The target is ACB domain-containing protein from Pleosporineae, and the sequence shown may be one domain of it.

Target sequence: MPGAKYTETYKKVSAMGEKLKAAGKQGPSNDEQLHLYAYAKVAEGKDFSEAKKPGMFDLAGKAKYNKWKEVVEANTSAKEAEDKYVELGEQLLAKHDN

Starting binder, a nanobody, with both chains numbered sequentially from the first residue shown: QVQLQESGGGLEQPGGSLRLSCATSGVLSRFLNVGWYRQAPGKQRELVATFRRGLPTYYADFVEGRFTISRDNAKNTVYLQMNGLRPEDTAVYYCHAQNLFFLGDGSDNYWGQGTQVTVSS

Folding the sequences together gives this model.
């Protein structure tokens, strides 16, 4: 189970994302967003072998699938993924949650 | 929120040309993809052409070299130059952009209201 710091950061980043979307702002870069996605999947213990393969024209889904695969193939542990998520999430909150 | 606005549709004769424009309120170069779909009456919406981040530009097979997608990043505008129009190109053409929604399994998809292209025989 992910720790309290991860859970708190995830909630804050989620709220920031909704505020940015409502304001029509694009916010973090695609690469930053993909890393948050992939680290969250690994931190929460999601099994990549059960990942839904994206359809031919689902470019966002393909980008997410490929980033998750990359993080798994780097042998990233759940604890390491938690730490990386928190580090990146806090940087993005400082930059975009104003 | 990101807004897409199409223009340039209308009536044409077979073999004619139209240029569609899509103005975006977002930064064009930051989308994962941006391009054009169409939907003819009674048919499913289908991809016509799209810019794809990190991949070659995509054109559907039915385009057969007749349409060209282009963009002006300074104006945040995407264009579809349609040449050699045929009656089967008659459809509502939609501008589409896709971005990541970084907190879920979904994605942000933005659609314009559509512009009608009619090619009369």
């Amino acid at each position: 189970m992910p720790g309290a710091k991860y859970t708190e950061t995830y909630k804050k980043v989620s709220a920031m994302g909704e505020k940015l979307k409502a304001a029509g702002k694009q916010g973090p870069s695609n690469d930053e967003q993909l890393h948050l996605y992939a680290y969250a999947k690994v931190a929460e213990g999601k099994d990549f072998s059960e990942a839904k393969k994206p359809g031919m024209f689902d470019l966002a889904g393909k980008a997410k699938y490929n980033k998750w695969k990359e993080v798994v193939e780097a042998n990233t542990s759940a604890k390491e993924a938690e730490d990386k998520y928190v580090e990146l999430g806090e940087q993005l909150l400082a930059k975009h949650d104003n | 929120q990101v807004q897409l606005q199409e223009s340039g549709g209308g009536l044409e004769q077979p073999g004619g040309s139209l240029r569609l424009s899509c103005a975006t309120s977002g930064v064009l170069s930051r989308f994962l993809n941006v391009g054009w779909y169409r939907q003819a009456p009674g048919k499913q919406r289908e991809l016509v052409a799209t810019f794809r981040r990190g991949l070659p530009t995509y054109y559907a097979d039915f385009v057969e070299g007749r349409f060209t997608i282009s963009r002006d990043n300074a104006k945040n505008t995407v264009y579809l130059q349609m040449n050699g129009l045929r009656p089967e190109d008659t459809a509502v053409y939609y501008c589409h952009a896709q971005n990541l929604f970084f907190l879920g399994d979904g994605s942000d998809n933005y659609w314009g209201q559509g512009t009608q292209v009619t090619v009369s025989s």

Nothing here was measured: the structures are models, and whether each change helped, hurt or made no difference to binding was also judged by computation.

The first mutant carried F101A, in the long CDR3 loop. It was expected to be a stronger binder than the starting design, and it became the current lead. The starting design had no dependable modelled pose, so what Phe101 did at the interface can't be said. In the mutant, the backbone of Ala101 hydrogen-bonded to the target's Lys64, a contact that doesn't rely on the side chain. The contacts alone don't explain the gain, because there was no trustworthy "before" to compare with.

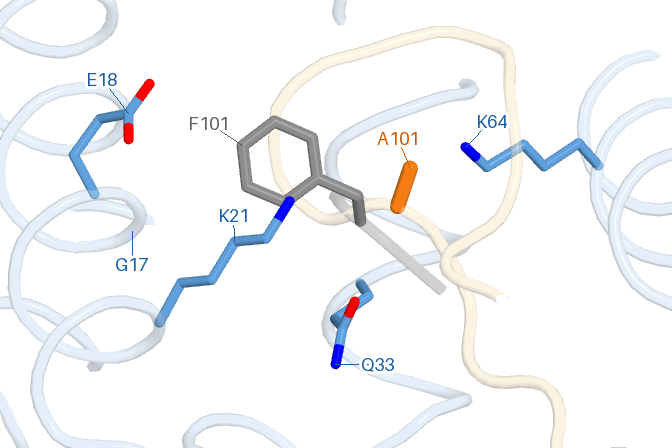
Close-up of F101A, with the old side chain in gray, the new one in orange and target residues Gly17, Glu18, Lys21, Gln33 and Lys64 in blue. Here and below, any dashes link polar atoms that lie close in one sampled model; a bond that most other predictions lack is treated as absent in the text.

Next came R53I, in CDR2. This substitution was disfavored by the calculation, so Arg53 stayed. In the current lead, Arg53 only grazed Asn30 and Leu59 of the target, and the mutant's pose was too uncertain to show what Ile53 did. The swap replaced a long, positively charged side chain with a shorter, greasy one. Contacts as slight as those Arg53 made don't really account for the loss.

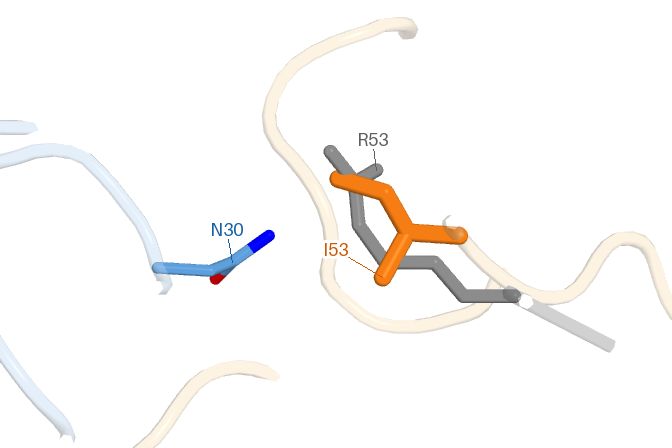
Close-up of R53I, with the target's Asn30.

D105N tested a CDR3 residue, exchanging an acid for its neutral look-alike. It was predicted to be strongly deleterious, and the current lead was kept. Asp105 had hydrogen-bonded to the target's Tyr37 and formed a salt bridge with its Lys41. The mutant gave no reliable pose, so the fate of those contacts can't be read directly. Still, asparagine is nearly the same size as aspartate but has no negative charge, so the likely reason is that it couldn't pair with Lys41 in the same way.

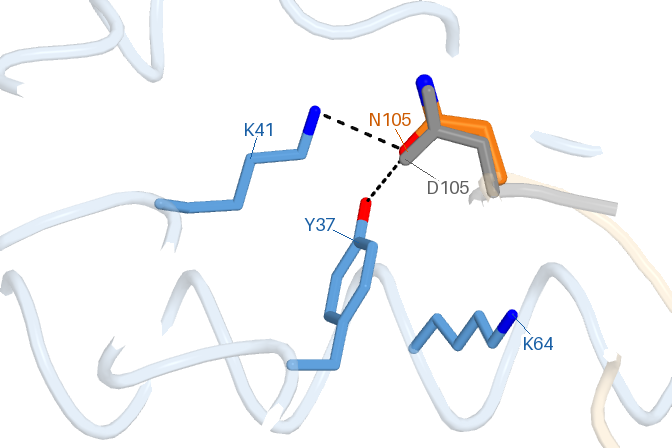
Close-up of D105N, with target residues Tyr37, Lys41 and Lys64.

The next mutant combined V27H in CDR1 with L100F in CDR3. The modelled interface deteriorated badly, and neither substitution was carried forward. Val27 had offered a backbone hydrogen bond to the target's Gln26, while Leu100 was buried against Asn30, Gln33, Leu34, Ala60 and the side chain of Lys64. Phenylalanine is also hydrophobic but larger, so it may have been too big for the space leucine filled. That is only a guess: the mutant had no dependable pose, and the two changes were never separated.

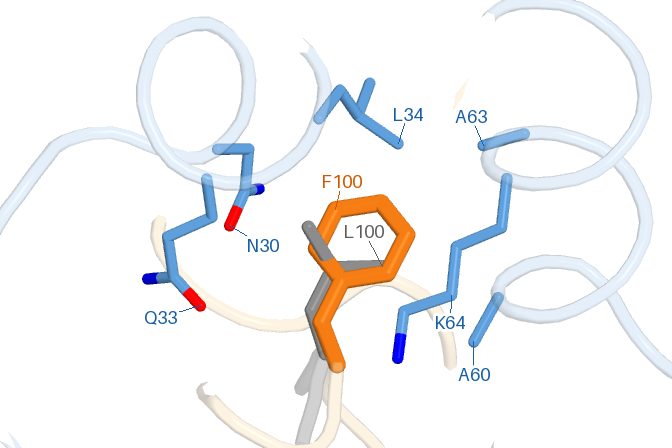
Close-up of L100F, with target residues Asn30, Gln33, Leu34, Ala60, Ala63 and Lys64.

S107G then removed a small polar side chain from CDR3. The mutant was expected to be a much stronger binder, and it became the current lead. Residue 107 itself made only a light touch on the target's Ala60, both before and after. The visible differences lay elsewhere. Gln98 of the binder now hydrogen-bonded to Asp58 and to the backbone of Leu59, and lay against Ala60, while Val27 and Arg30 lost their hydrogen bonds to the backbone or side chain of Gln26. One plausible reading is that the smaller residue let CDR3 settle better, though the model doesn't prove it.

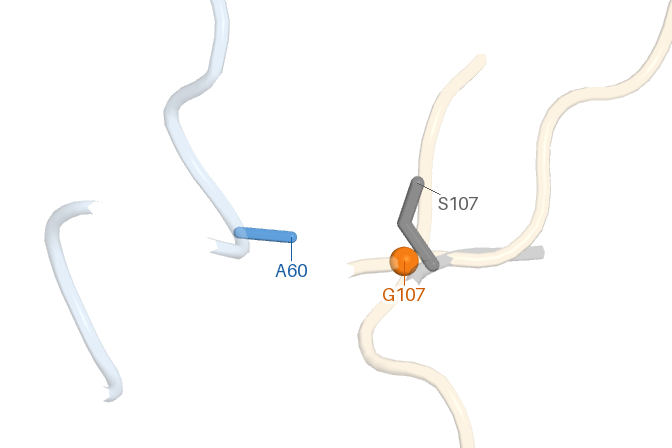
Close-up of S107G, with the target's Ala60.

N33Y+D105I paired a CDR1 change with a second test of position 105. This mutant was expected to be a far weaker binder, and the current lead stood. Asn33 had rested against the target's Leu59, and Asp105 still held Tyr37 through a hydrogen bond and Lys41 through a salt bridge. Isoleucine can form neither of those polar contacts, which fits the earlier loss with D105N. How much the bulky Tyr33 added to the damage is unknown, since the two came together and the mutant's pose was unreliable.

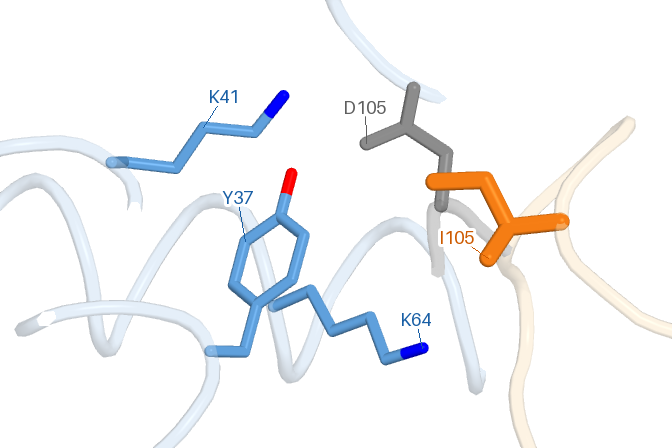
Close-up of D105I, the variant laid onto the earlier design's pose, with target residues Tyr37, Lys41 and Lys64.

Another pair, Q98R+G106Q, changed two CDR3 residues. Predicted affinity fell sharply, and both original residues were retained. Gln98 had been busy: it hydrogen-bonded to Asp58 and to the backbone of Leu59 and Ala60, and also lay against Ala60. Gly106 contributed a backbone hydrogen bond to Lys64. Arginine is longer than glutamine and carries a positive charge, so it may not have reproduced that network, even with the acidic Asp58 nearby. No confident pose was available to check this, and the blame can't be divided between the two substitutions.

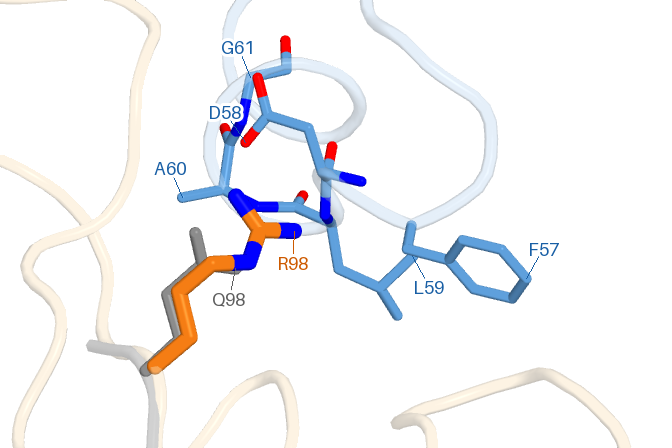
Close-up of Q98R, the variant laid onto the earlier design's pose, with target residues Phe57, Asp58, Leu59, Ala60 and Gly61.

G54D put an acid into CDR2. It was predicted to be neutral, and the current lead was left unchanged. Neither Gly54 nor Asp54 made a lasting contact with the target. The simplest inference is that the new charge sat too far from the interface to matter much.

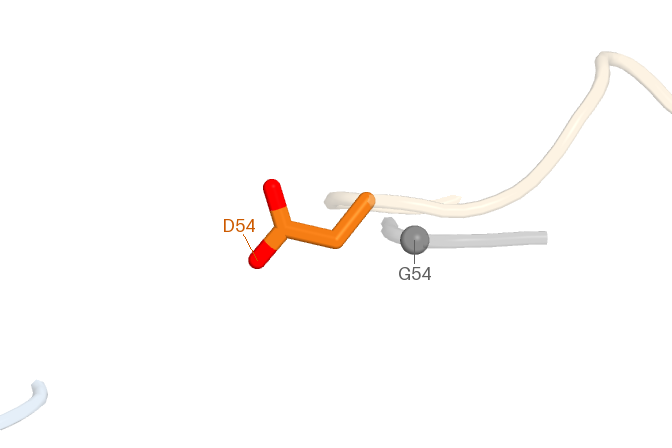
Close-up of G54D, where no target residue is close enough to be drawn.

D105P returned to the acid in CDR3. The substitution was expected to reduce affinity, so Asp105 remained in place. This time there was a pose to inspect: Pro105 only brushed the target's Lys64, and both the hydrogen bond to Tyr37 and the salt bridge with Lys41 were gone. Other contacts shifted too. Gln1, Val27 and Arg30 gained hydrogen bonds to the Ala22 and Gln26 region, while Leu47 and Tyr58 came away from Phe57 and Gln98 lost its bond to Asp58. Proline, like asparagine and isoleucine, has no negative charge to offer Lys41, which probably explains at least part of the loss.

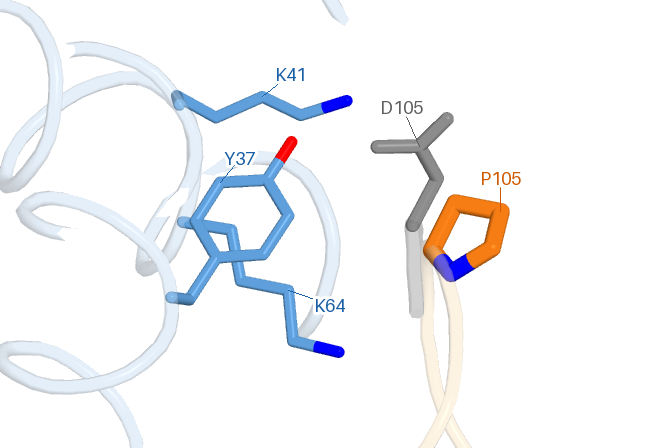
Close-up of D105P, with target residues Tyr37, Lys41 and Lys64.

N33G trimmed the CDR1 residue beside Leu59 down to a hydrogen. The modelled interface improved, and the mutant became the current lead. Asn33 had leaned on the target's Leu59, whereas Gly33 merely skimmed it. Gln98 took over that spot, resting on Leu59 and gaining a hydrogen bond to the backbone of Phe57, at the price of its bond to Asp58 and its packing on Ala60. Leu103 also let go of Tyr10. A likely reason for the gain is that the smaller residue left more room for Gln98.

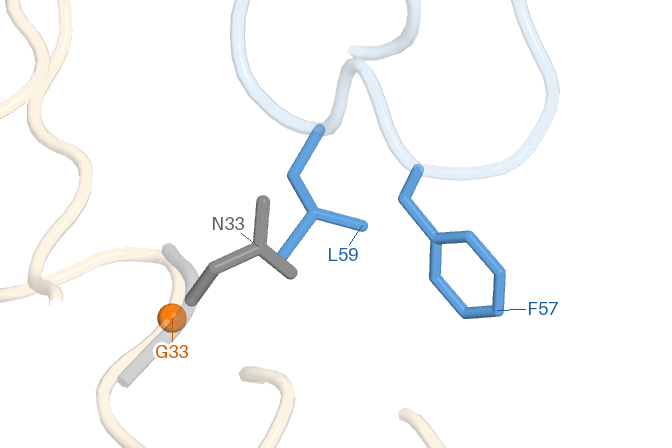
Close-up of N33G, with target residues Phe57 and Leu59.

N99K+L103V was a double change within CDR3. It was favored by the calculation, and both substitutions were carried forward together. Asn99 had lightly touched Ala60, and Lys99 lightly touched both Ala60 and Gln26. At 103, the shorter valine kept the hydrophobic contact with the target's Ser14 that leucine had made. Nearby, Val27 now packed against Gln26, and Arg30 hydrogen-bonded to that residue's backbone. These are modest differences, and they don't reveal which substitution helped, or whether both did.

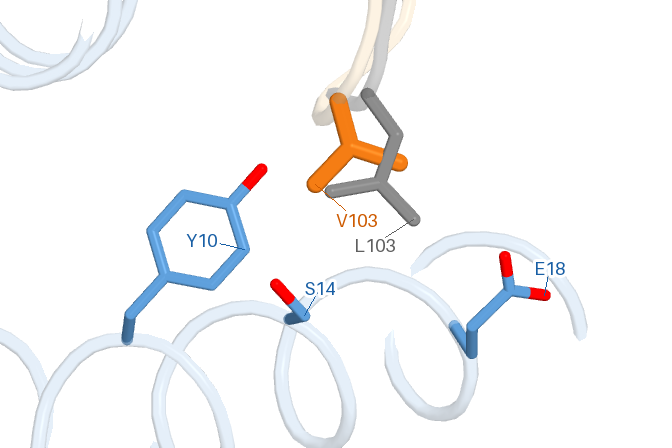
Close-up of L103V, with target residues Tyr10, Ser14 and Glu18.

Q98Y tested Gln98 on its own. The mutant was expected to be a far weaker binder, and glutamine was kept. Gln98 had hydrogen-bonded to the backbone of Phe57, Leu59 and Ala60 while packing on Leu59. Tyr98 still packed, on both Leu59 and Ala60, and gained a hydrogen bond to Asp58, but the three bonds to the target's backbone disappeared. So did the contacts of Val27 and Arg30 with Gln26. Tyrosine is bulkier and lacks glutamine's amide group, so it was probably a poor substitute in this polar network, despite its good packing.

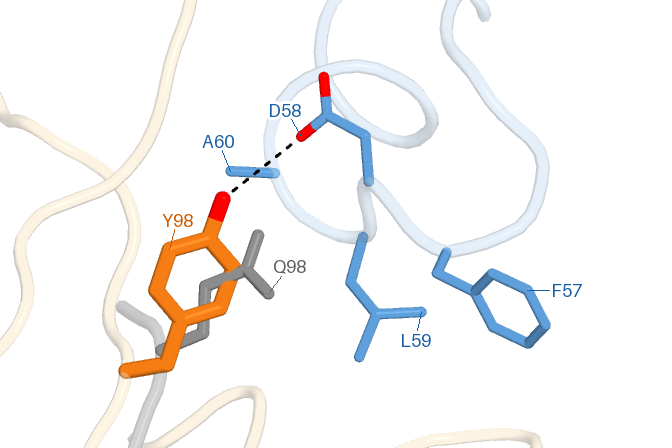
Close-up of Q98Y, with target residues Phe57, Asp58, Leu59 and Ala60.

L55G cut a greasy CDR2 side chain back to nothing. The predicted effect was negligible, and Leu55 stayed in the current lead. Neither residue held a steady contact with the target, although the binder's Arg52 did pick up packing on Phe57 in the mutant. A side chain that isn't engaged with the target has little direct binding to lose, which fits the result.

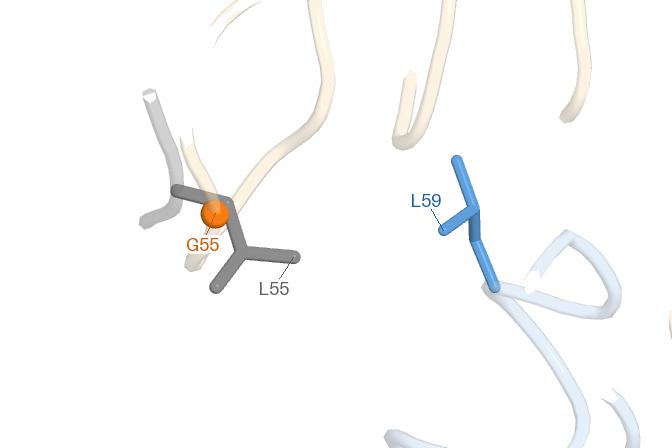
Close-up of L55G, with the target's Leu59.

A101Y put a large aromatic back at a position that had been trimmed to alanine. It was judged neutral, and Ala101 was retained. On paper the mutant looked richer. Tyr101 packed on Gly17, Glu18 and Lys21, hydrogen-bonded to both the side chain and the backbone of Glu18, and kept the backbone bond to Lys64. Phe102, however, lost its packing on Met16 and Pro28, while its backbone gained a hydrogen bond to Gln33. Those losses may have offset the new contacts, a reminder that a longer list of contacts need not mean a better predicted binder.

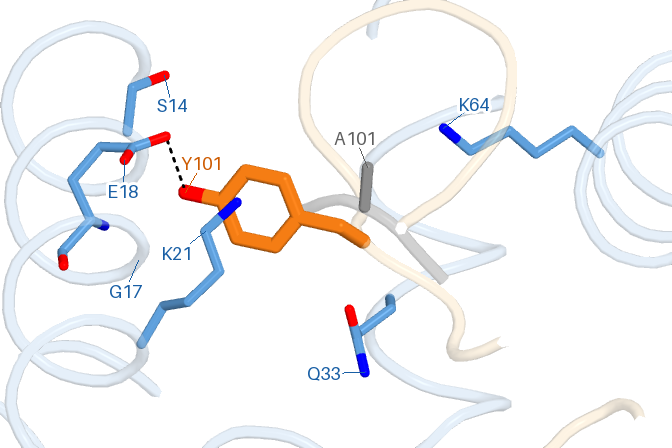
Close-up of A101Y, with target residues Ser14, Gly17, Glu18, Lys21, Gln33 and Lys64.

L100I+F102Y altered two buried CDR3 residues conservatively. Predicted binding held about level, and the current lead was not replaced. Ile100 kept the packing on Asn30, Gln33 and Leu34 but lost that on Ala60 and Lys64. Tyr102 stayed against Gly17, Pro28 and Gln33, gave up Val13 and Met16, and hydrogen-bonded to the backbone of Gln26. Isoleucine is as hydrophobic as leucine and tyrosine keeps the aromatic ring, which probably explains why the pair was tolerated. Opposite small effects could also have cancelled.

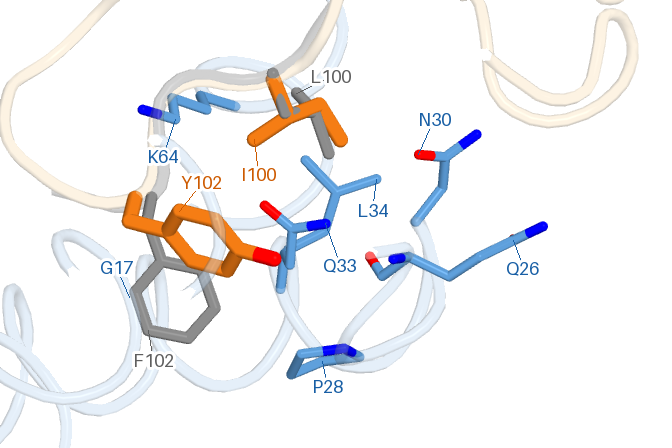
Close-up of L100I and F102Y, with target residues Gly17, Gln26, Pro28, Asn30, Gln33, Leu34 and Lys64.

L28I swapped one hydrophobic CDR1 residue for its isomer. It was predicted to make no real difference, so Leu28 was kept. Neither version held a steady contact with the target, and the two side chains are alike in size and greasiness, so little change would be expected.

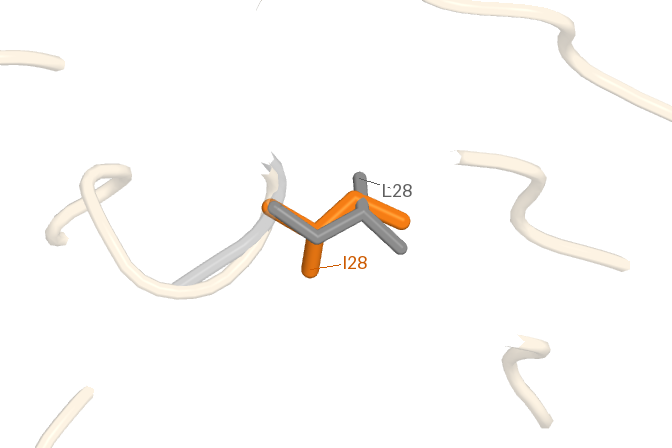
Close-up of L28I, where no target residue is close enough to be drawn.

S29R+D108F joined a CDR1 change to one near the end of CDR3. The mutant was expected to be a weaker binder, and neither substitution was adopted. Residue 29 grazed the target's Asn30 as either serine or arginine. Asp108 had packed on Lys21 and formed a salt bridge with it, while Phe108 hardly met that lysine. Gln1 also lost its backbone bond to Lys21, though Arg30 gained one to Gln26. Losing the negative charge opposite Lys21 is a reasonable suspect, but the pair was never split.

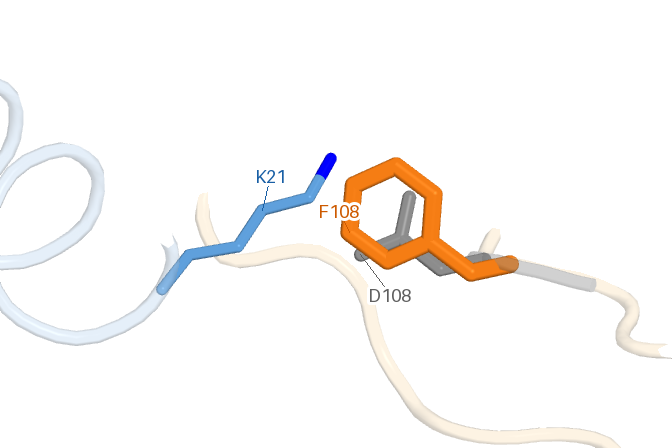
Close-up of D108F, with the target's Lys21.

G107F placed a large aromatic where serine had earlier given way to glycine. The calculation strongly disfavored it, and Gly107 was kept. The light touch on Ala60 vanished, and Phe107 found no steady contact of its own. Contacts elsewhere went as well: Gln1 with Lys21, Val27 with Gln26, and the backbone bond from Ala101 to Lys64. The likely reason is size, since the position had already been predicted to prefer glycine even to small serine.

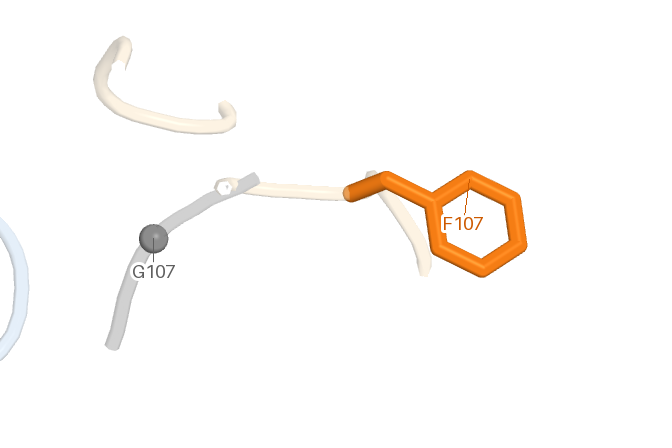
Close-up of G107F, with the old binder laid onto the new pose and no target residue close enough to be drawn.

The best design overall was therefore the lead carrying N33G+N99K+F101A+L103V+S107G, which is predicted to bind far more strongly than the starting nanobody.

Final binder: QVQLQESGGGLEQPGGSLRLSCATSGVLSRFLGVGWYRQAPGKQRELVATFRRGLPTYYADFVEGRFTISRDNAKNTVYLQMNGLRPEDTAVYYCHAQKLAFVGDGGDNYWGQGTQVTVSS

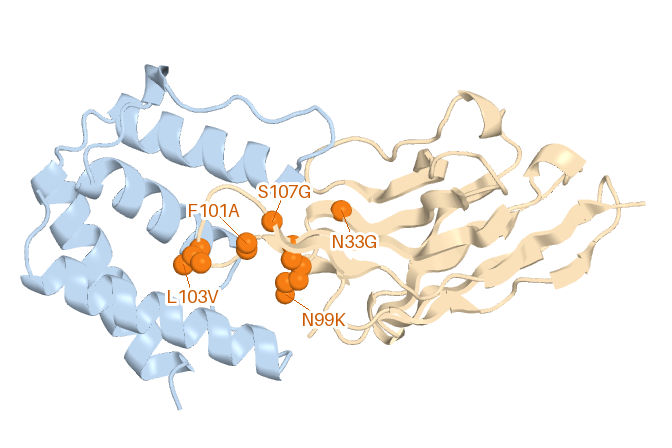
The whole final complex, with the target in pale blue, the binder in pale orange and the side chains that differ from the start as orange spheres.

What does this target want from a binder? The predictions favor a CDR3-led interface with acids facing its lysines. The clearest case is Asp105, which meets Tyr37 and Lys41: asparagine and proline each lowered predicted binding on their own, and isoleucine did so alongside N33Y. Asp108 plays a similar part at Lys21, but its importance is less certain, because it was only replaced together with Ser29.

Position 98 favors glutamine, whose side chain can hydrogen-bond to the backbone around Phe57, Leu59 and Ala60. Tyrosine was much worse in the predictions, and arginine was too, though only in company with G106Q. Position 107 favors glycine, with serine less good and phenylalanine far worse. Glycine also beat asparagine at 33, so a small residue looks sensible next to Leu59.

Positions 100 and 102 fill the greasy part of the site, from Val13 and Met16 across to Leu34 and Ala60. Leucine or isoleucine seems suitable at 100, and phenylalanine or tyrosine at 102, although the alternatives were only tested as a pair. Phenylalanine at 100 is a risk, but V27H may share the blame for that result. At 101, alanine was predicted to improve on phenylalanine, and tyrosine added contacts without a predicted benefit. The backbone there, and at 104 and 106, reaches Lys64. Lys99 and Val103 are worth keeping together, since their effects were never separated.

Arg53 is better left alone, even though its contacts don't show why. Positions 28, 54 and 55 tolerated the single changes tried, so they offer freedom but little obvious leverage. Above all, the predictions advise against neutralizing Asp105, adding bulk at 107, or trading Gln98's hydrogen bonds for extra packing.